A histidine marks this site on the heme-degrading enzyme heme oxygenase from Corynebacterium, where it sits among helices bearing both charged and hydrophobic side chains. The binder is a 119-residue nanobody, numbered sequentially along its chain. All structures and binding outcomes here come from computation, not measurement.

Target sequence: MSAPIVERPTTPLSQLLREGTMAAHQDAEESDFMAQLLDGHLNTRAAHLLTGQLGFVYEALEDAMRAVADSPAVATIYDPNLERVPALRSDLENMLGAEWESHVTMLPATARYVARLRGLAEQGDALRLIAHHYVRYLGDISGGQVIRKRLHGLYGISMDHLLFYDFAAIGKIPPYRTNYRKSLDALPLDHASQQVLVEEAKKAFAFNSAVFAELQASISTK

Starting nanobody: EVQLLESGGGLVQPGGSLRLSCAASGRTFSIIRMAWFRQAPGKERELVSEIYMRGGANYADSVKGRFTISRDNSKNTLYLQMNSLKPEDTAVYYCNAAGAFNPDGPDYWGQGTLVTVSS

Predicted starting complex, target first:
């Protein structure tokens, strides 16, 4: 007697993620803060404020991924060469000086994002943490060079002070993305679990949008 | 997935003008930057001009003052107005679009449109 066959979804998880997050992704990328930053309407302080918030987010995300790294699903995706905290600390020290920690303040939206990540880690929720990993890292390796070059050209920030956007350690980006998507598609998830992952990825984009909205508000009050 | 279709290339005399268009279609992530690249025979592909969502633009030194990039976000269309064309502007011109948070791919490329500047 063969074991019951679980009905497998016909649509790859990577496609479900792309299609299911399209609107939330667009909202994050079209935020007023990011649009103004990349169009040259802000300044180096705005770039510093963004980098400060990323420091808090990536510390929480990387701690969370390490906490669930033994999960078989996470093991196929977790990669220390993607980790950004050392690069972010170097960037912040170069931008704000040796006392940089006293010059960064966690925004309320950032605190909620960090709380989500730490809560998922505390619960051992590897599946939802994969969604956050997908949203941040796969996006970073895809768009990072555009942002790095633009910030350098617009605001004169040294390329060596934009190490957050440097992914040389993973090698060539196109094959890395392909292998990452293949790893997602190979996860043995039923339909319900795929939907959990898609819904969390939507929340991940929404958390990022909220950070951008509060960054925008902070520069508007001058 | 974004599909990019260039048009407006052709043969033009030195000093002439052309207007290139690139229509973006399909299911899209946000496109924070659109750009024109060109590749002359035997040369590497080079950036001609780029434009960000709210109109911030850069130009290669070789085209400044002669070329103007623009984008119409309501039509998802990129334009390049090329004036005072020179023989050295002869190349295949490629449309490029990039997003900042696109986990499924960073760049989309068109198939290119040929511009020939010849007397």

Each trial swaps binder residues in the baseline, the best design so far.

What happens with p.Phe29Tyr + p.Phe101Tyr, when CDR1's Phe29 rests on target Met22 and His25, and CDR3's Phe101 on target His25, Glu29 and Phe212? The variant ranks far worse, with no reliable pose. Burying a hydroxyl may be costly, though either swap could be responsible.

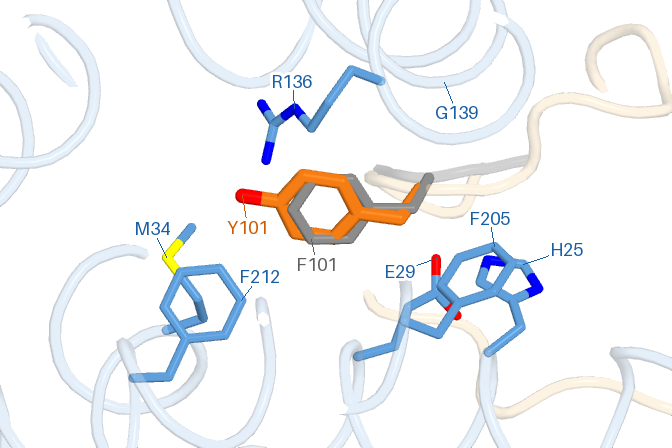
The p.Phe101Tyr swap near target His25, Glu29 and Phe212, with the old side chain gray, the new one orange and target residues blue. Throughout, dashed lines are the polar contacts of just the one model drawn; the description keeps to bonds found in a majority of the models.

How about p.Phe29Thr + p.Ala100Glu + p.Phe101Met, replacing those same rings and a CDR3 alanine whose backbone hydrogen-bonds to target Glu29? This ranks worse, and its placement is uncertain. The new carboxylate might repel target Glu29, and losing the rings may cost packing.

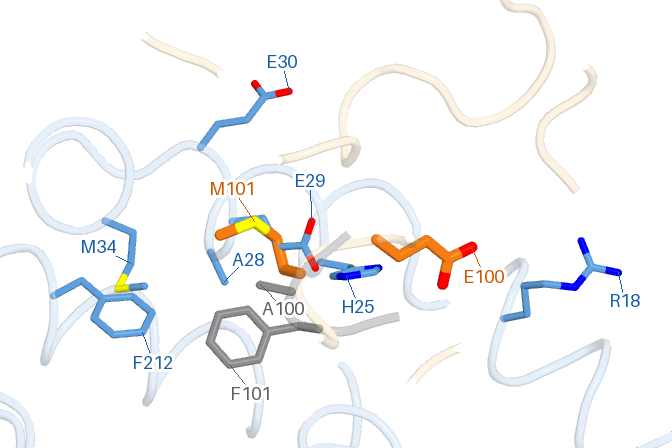
The p.Phe101Met + p.Ala100Glu swaps, laid onto the baseline pose, near target His25, Glu29 and Phe212.

CDR2's Arg54 forms a salt bridge with target Asp32, while CDR3's Gly105 grazes target Ser142, Arg177 and Arg181. What does p.Arg54Lys + p.Gly105Ser do? It ranks far worse, and no dependable complex emerges. Lysine keeps the charge but perhaps not the hydrogen-bonding geometry, and serine may restrict the loop.

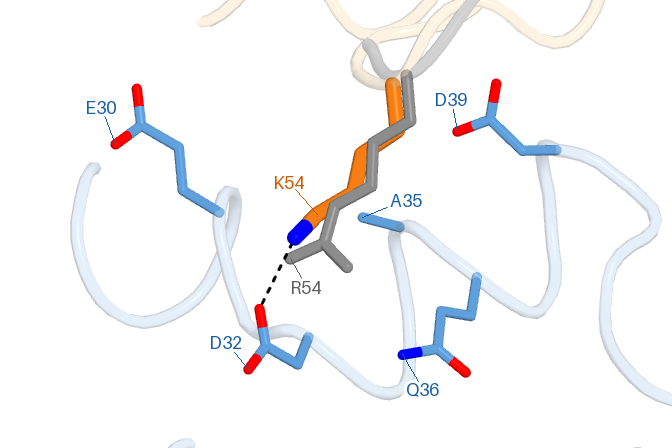
The p.Arg54Lys swap near target Asp32, Ala35 and Asp39.

Where does p.Tyr52Arg + p.Asn102His lead, given that CDR2's Tyr52 lies against target Leu38 and Arg150, and CDR3's Asn102 makes backbone hydrogen bonds to target His25 and Ser142? The result ranks far worse, without a trustworthy pose. Arginine could repel target Arg150, or histidine could crowd target His25.

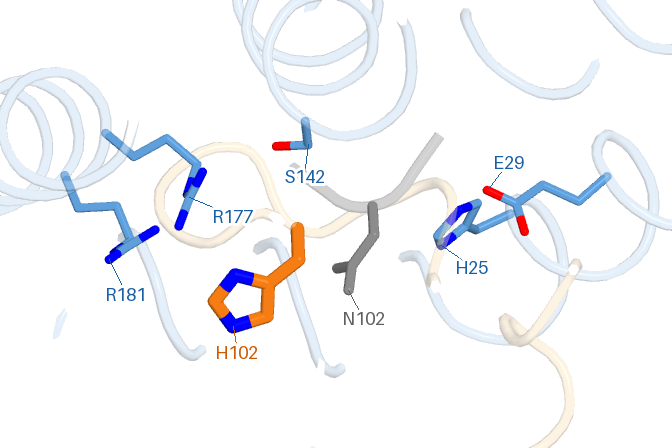
The p.Asn102His swap, laid onto the baseline pose, near target His25 and Ser142.

What follows from p.Ile32Ala, which trims a CDR1 side chain touching target Leu38? The design ranks better and becomes the baseline. Ala32 only brushes target Glu29, while binder Pro103 gains contact with target Gly139 and binder Asp104 loses its salt bridge to target Arg18. Less bulk may let the loops settle differently.

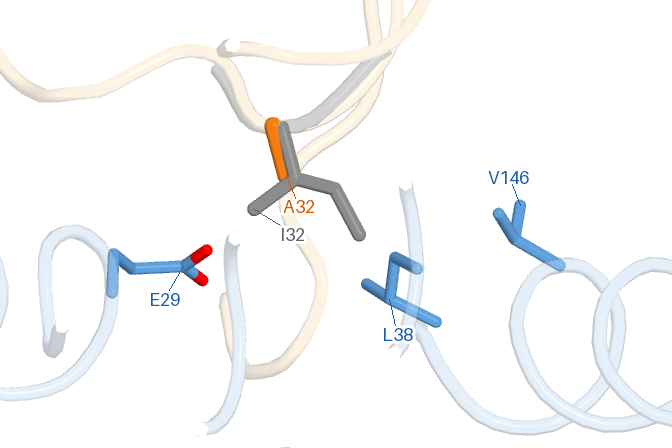
The p.Ile32Ala swap near target Glu29 and Leu38.

CDR3's Ala100 now touches target Ile147 and keeps its backbone bond to target Glu29, so what comes of p.Ala100Ile? It ranks better and is carried forward. Ile100 retains both contacts and adds packing against target Glu29, Met34 and Leu38. The branched side chain probably fills hydrophobic space that alanine leaves empty.

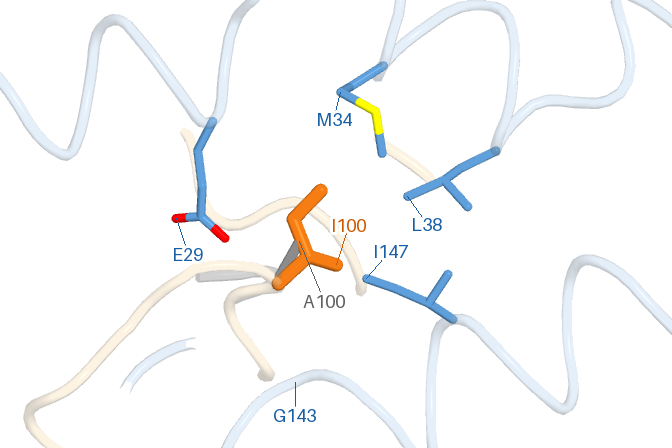
The p.Ala100Ile swap among target Glu29, Met34, Leu38 and Ile147.

How does p.Arg27Leu + p.Gly105Asn fare, when CDR1's Arg27 leans on target Met22 and CDR3's Gly105 skims target Ser142 and Arg177? The pair ranks far worse. Leu27 finds no lasting contact, and Asn105 hardly reaches target Arg177. Binder Thr28 and Ile31 gain contacts with target Gln26, but binder Ser30 releases target Glu30 and binder Glu1 loses a salt bridge to target Arg18, suggesting that CDR1 shifts unfavorably.

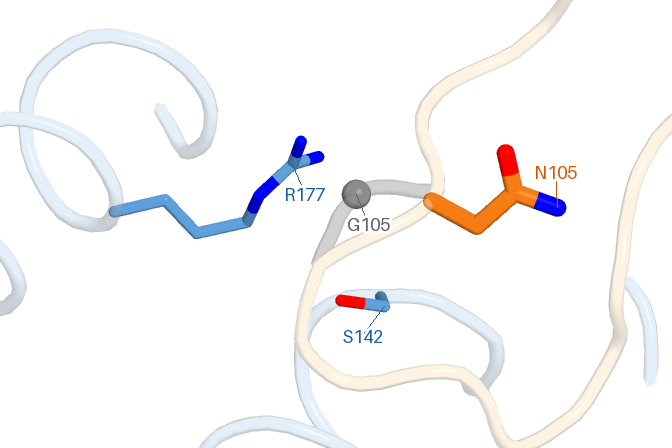
The p.Gly105Asn swap near target Ser142 and Arg177.

And p.Met53Tyr, at a CDR2 position resting on target Glu30? Far worse is how it ranks. Tyr53 lies instead against target Gln145, Val146 and Lys149, and backbone bonds from binder Gly55 to target Asp39 and binder Asn102 to target Ser142 disappear. The ring seems to push the binder into another pose.

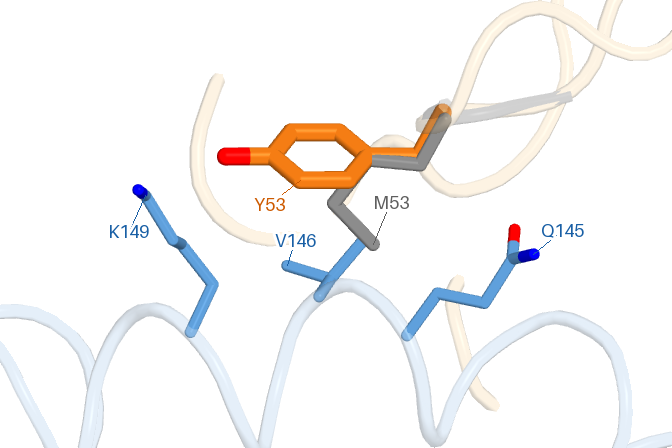
The p.Met53Tyr swap, with the old binder laid onto the new pose, near target Gln145, Val146 and Lys149.

CDR1's Ser30 touches target Gln26 and hydrogen-bonds to target Glu30, while CDR3's Gly99 lightly meets target Glu29 and Gly143. What about p.Ser30Thr + p.Gly99Ser? This ranks better, and both swaps join the baseline. Thr30 packs against target Glu30 without the hydrogen bond, and Ser99 makes only faint contacts. Binder Ala32 gains a backbone bond to target Glu29 as binder Phe101 loses one to target His25, so the contacts leave the gain unexplained.

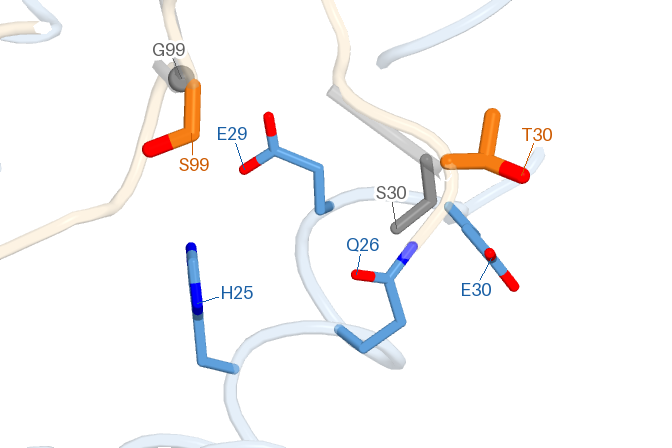
The p.Ser30Thr + p.Gly99Ser swaps near target His25, Gln26, Glu29 and Glu30.

What does p.Gly56His + p.Ser99Asn bring, when CDR2's Gly56 bonds through its backbone to target Asp39 and CDR3's Ser99 grazes target His25, Glu29 and Gly143? The variant ranks far worse and cannot be placed with confidence. The CDR2 turn may need glycine's flexibility, or asparagine may be too large at binder position 99.

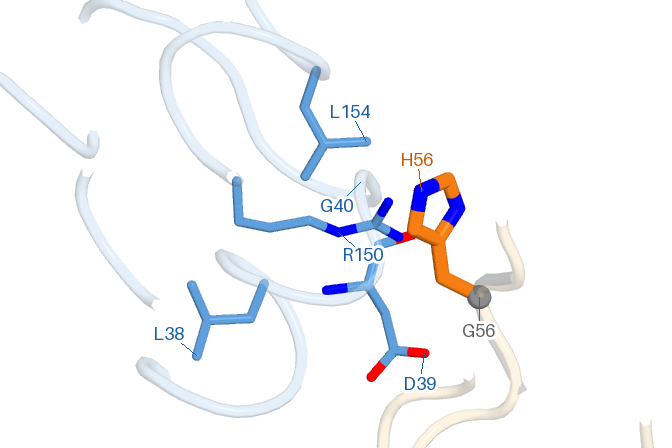
The p.Gly56His swap, laid onto the baseline pose, near target Leu38, Asp39 and Arg150.

CDR1's Phe29 now rests on target Gln26, CDR2's Arg54 pairs with target Asp32, and both Arg54 and neighboring Gly55 make backbone bonds to target Asp39. Where does p.Phe29Tyr + p.Arg54Lys + p.Gly55Phe land? It ranks far worse, with no convincing pose. Phenylalanine may distort the turn, but the other two swaps also appear in earlier losing variants, so the cause stays open.

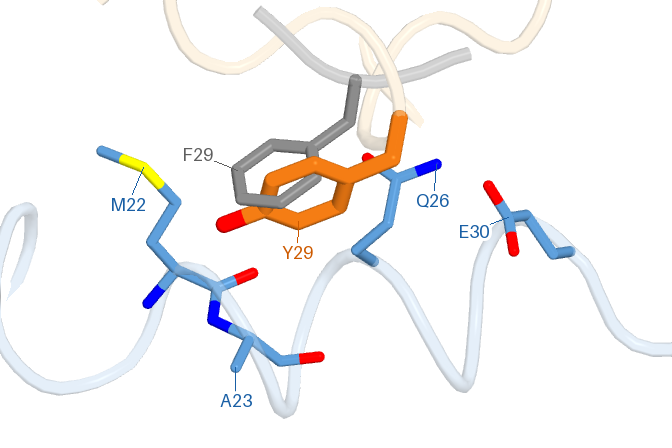
The p.Phe29Tyr swap, laid onto the baseline pose, near target Met22, Gln26 and Glu30.

What is the effect of p.Ile31Phe + p.Pro106Gly, when CDR1's Ile31 scarcely meets target Glu29 and CDR3's Pro106 sits against target Arg177? Together they rank better and form the new baseline. Phe31 has no stable contact and Gly106 only skims target Ser142 and Arg177, but binder Asp104 regains its salt bridge to target Arg18. A more flexible CDR3 may allow that pairing.

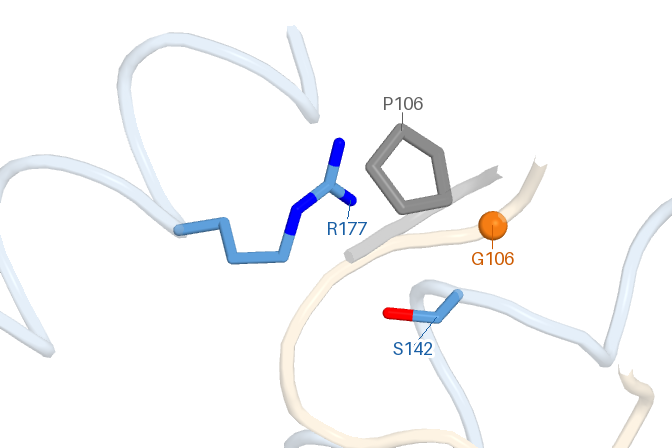
The p.Pro106Gly swap near target Ser142 and Arg177.

In CDR1, Phe29 lies on target His25 and Gln26 and Phe31 lacks a steady partner, while CDR2's Met53 touches target Glu29, Glu30 and Ala35 and bonds through its backbone to target Asp39. How does p.Phe29Leu + p.Phe31Ile + p.Met53Leu compare? It ranks better, and all three swaps are kept. Leu29 and Ile31 make only glancing contacts, and Leu53 retains target Ala35 and Asp39. Binder Ser99 gains a hydrogen bond to target Glu29, and binder Ile100 gains a backbone bond to target His25 but leaves target Leu38, while binder Phe101 loses its backbone bond to target Glu29. Less bulk nearby may let CDR3 reseat.

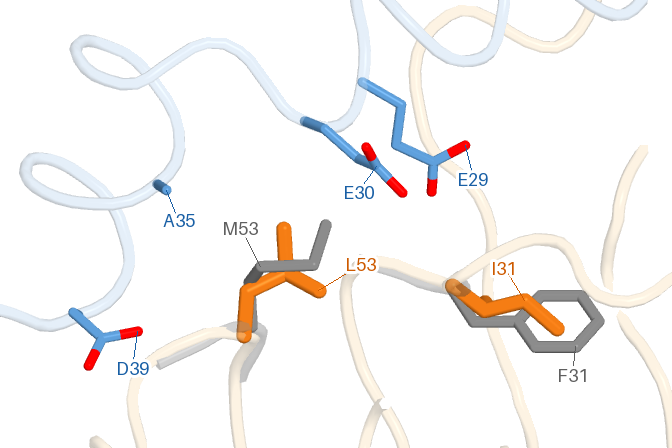
The p.Met53Leu + p.Phe31Ile swaps near target Glu29, Glu30, Ala35 and Asp39.

What about p.Phe101Ile + p.Pro103Ile in CDR3, where Phe101 meets target Ala28, Glu29, Met34 and Phe212, and Pro103 meets target Tyr134, Leu138, Gly139 and Phe205? The design ranks far worse. Ile101 gains a backbone bond to target Glu29 but misses target Phe212, Ile103 trades target Gly139 for Val135, and binder Ile100 loses its bond to target His25. Aromatic reach or proline's rigidity may matter more than hydrophobicity alone.

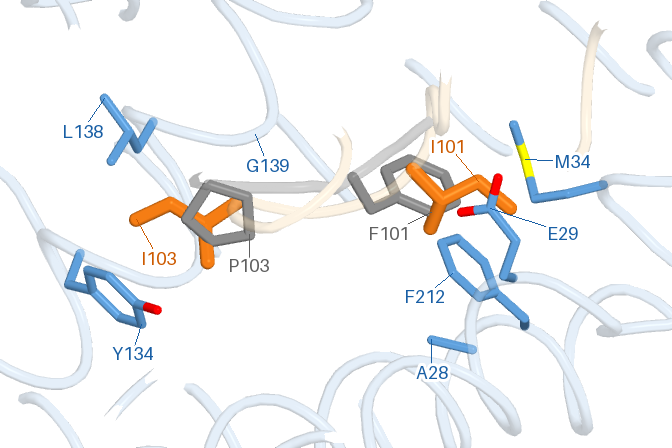
The p.Phe101Ile + p.Pro103Ile swaps near target Met34, Tyr134, Leu138, Gly139 and Phe212.

The best design overall carries p.Phe29Leu + p.Ser30Thr + p.Ile32Ala + p.Met53Leu + p.Gly99Ser + p.Ala100Ile + p.Pro106Gly. It ranks far better than the start, with a confidently predicted interface.

Final nanobody: EVQLLESGGGLVQPGGSLRLSCAASGRTLTIARMAWFRQAPGKERELVSEIYLRGGANYADSVKGRFTISRDNSKNTLYLQMNSLKPEDTAVYYCNAASIFNPDGGDYWGQGTLVTVSS

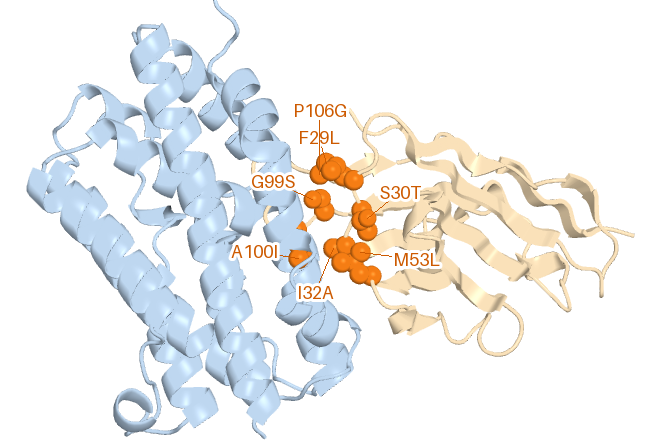
The final complex, with the target pale blue, the binder pale orange and side chains that differ from the start as orange spheres.

So what does this target want? The predictions favor a CDR3 with a hydrophobic core: Ile100 against target Ile147, Phe101 reaching target Met34 and Phe212, and Pro103 beside target Tyr134, Leu138 and Phe205. Around that core, binder Ser99 hydrogen-bonds to target Glu29, binder Asn102 lies on target His25, and binder Asp104 pairs with target Arg18. In CDR2, they favor Tyr52 against target Leu38 and Arg150, an aliphatic residue at 53, Arg54 facing target Asp32, and glycines at 55 and 56 offering their backbone to target Asp39. In CDR1, they favor a small residue at 32 and Thr30 against target Glu30.

The clearest thing to avoid is tyrosine at binder position 53. Because the other losing swaps come in groups, the case is more tentative against enlarging binder glycines 55, 56 and 105, replacing binder Arg27, Arg54 or Phe101, or placing like charges beside target Glu29 and Arg150.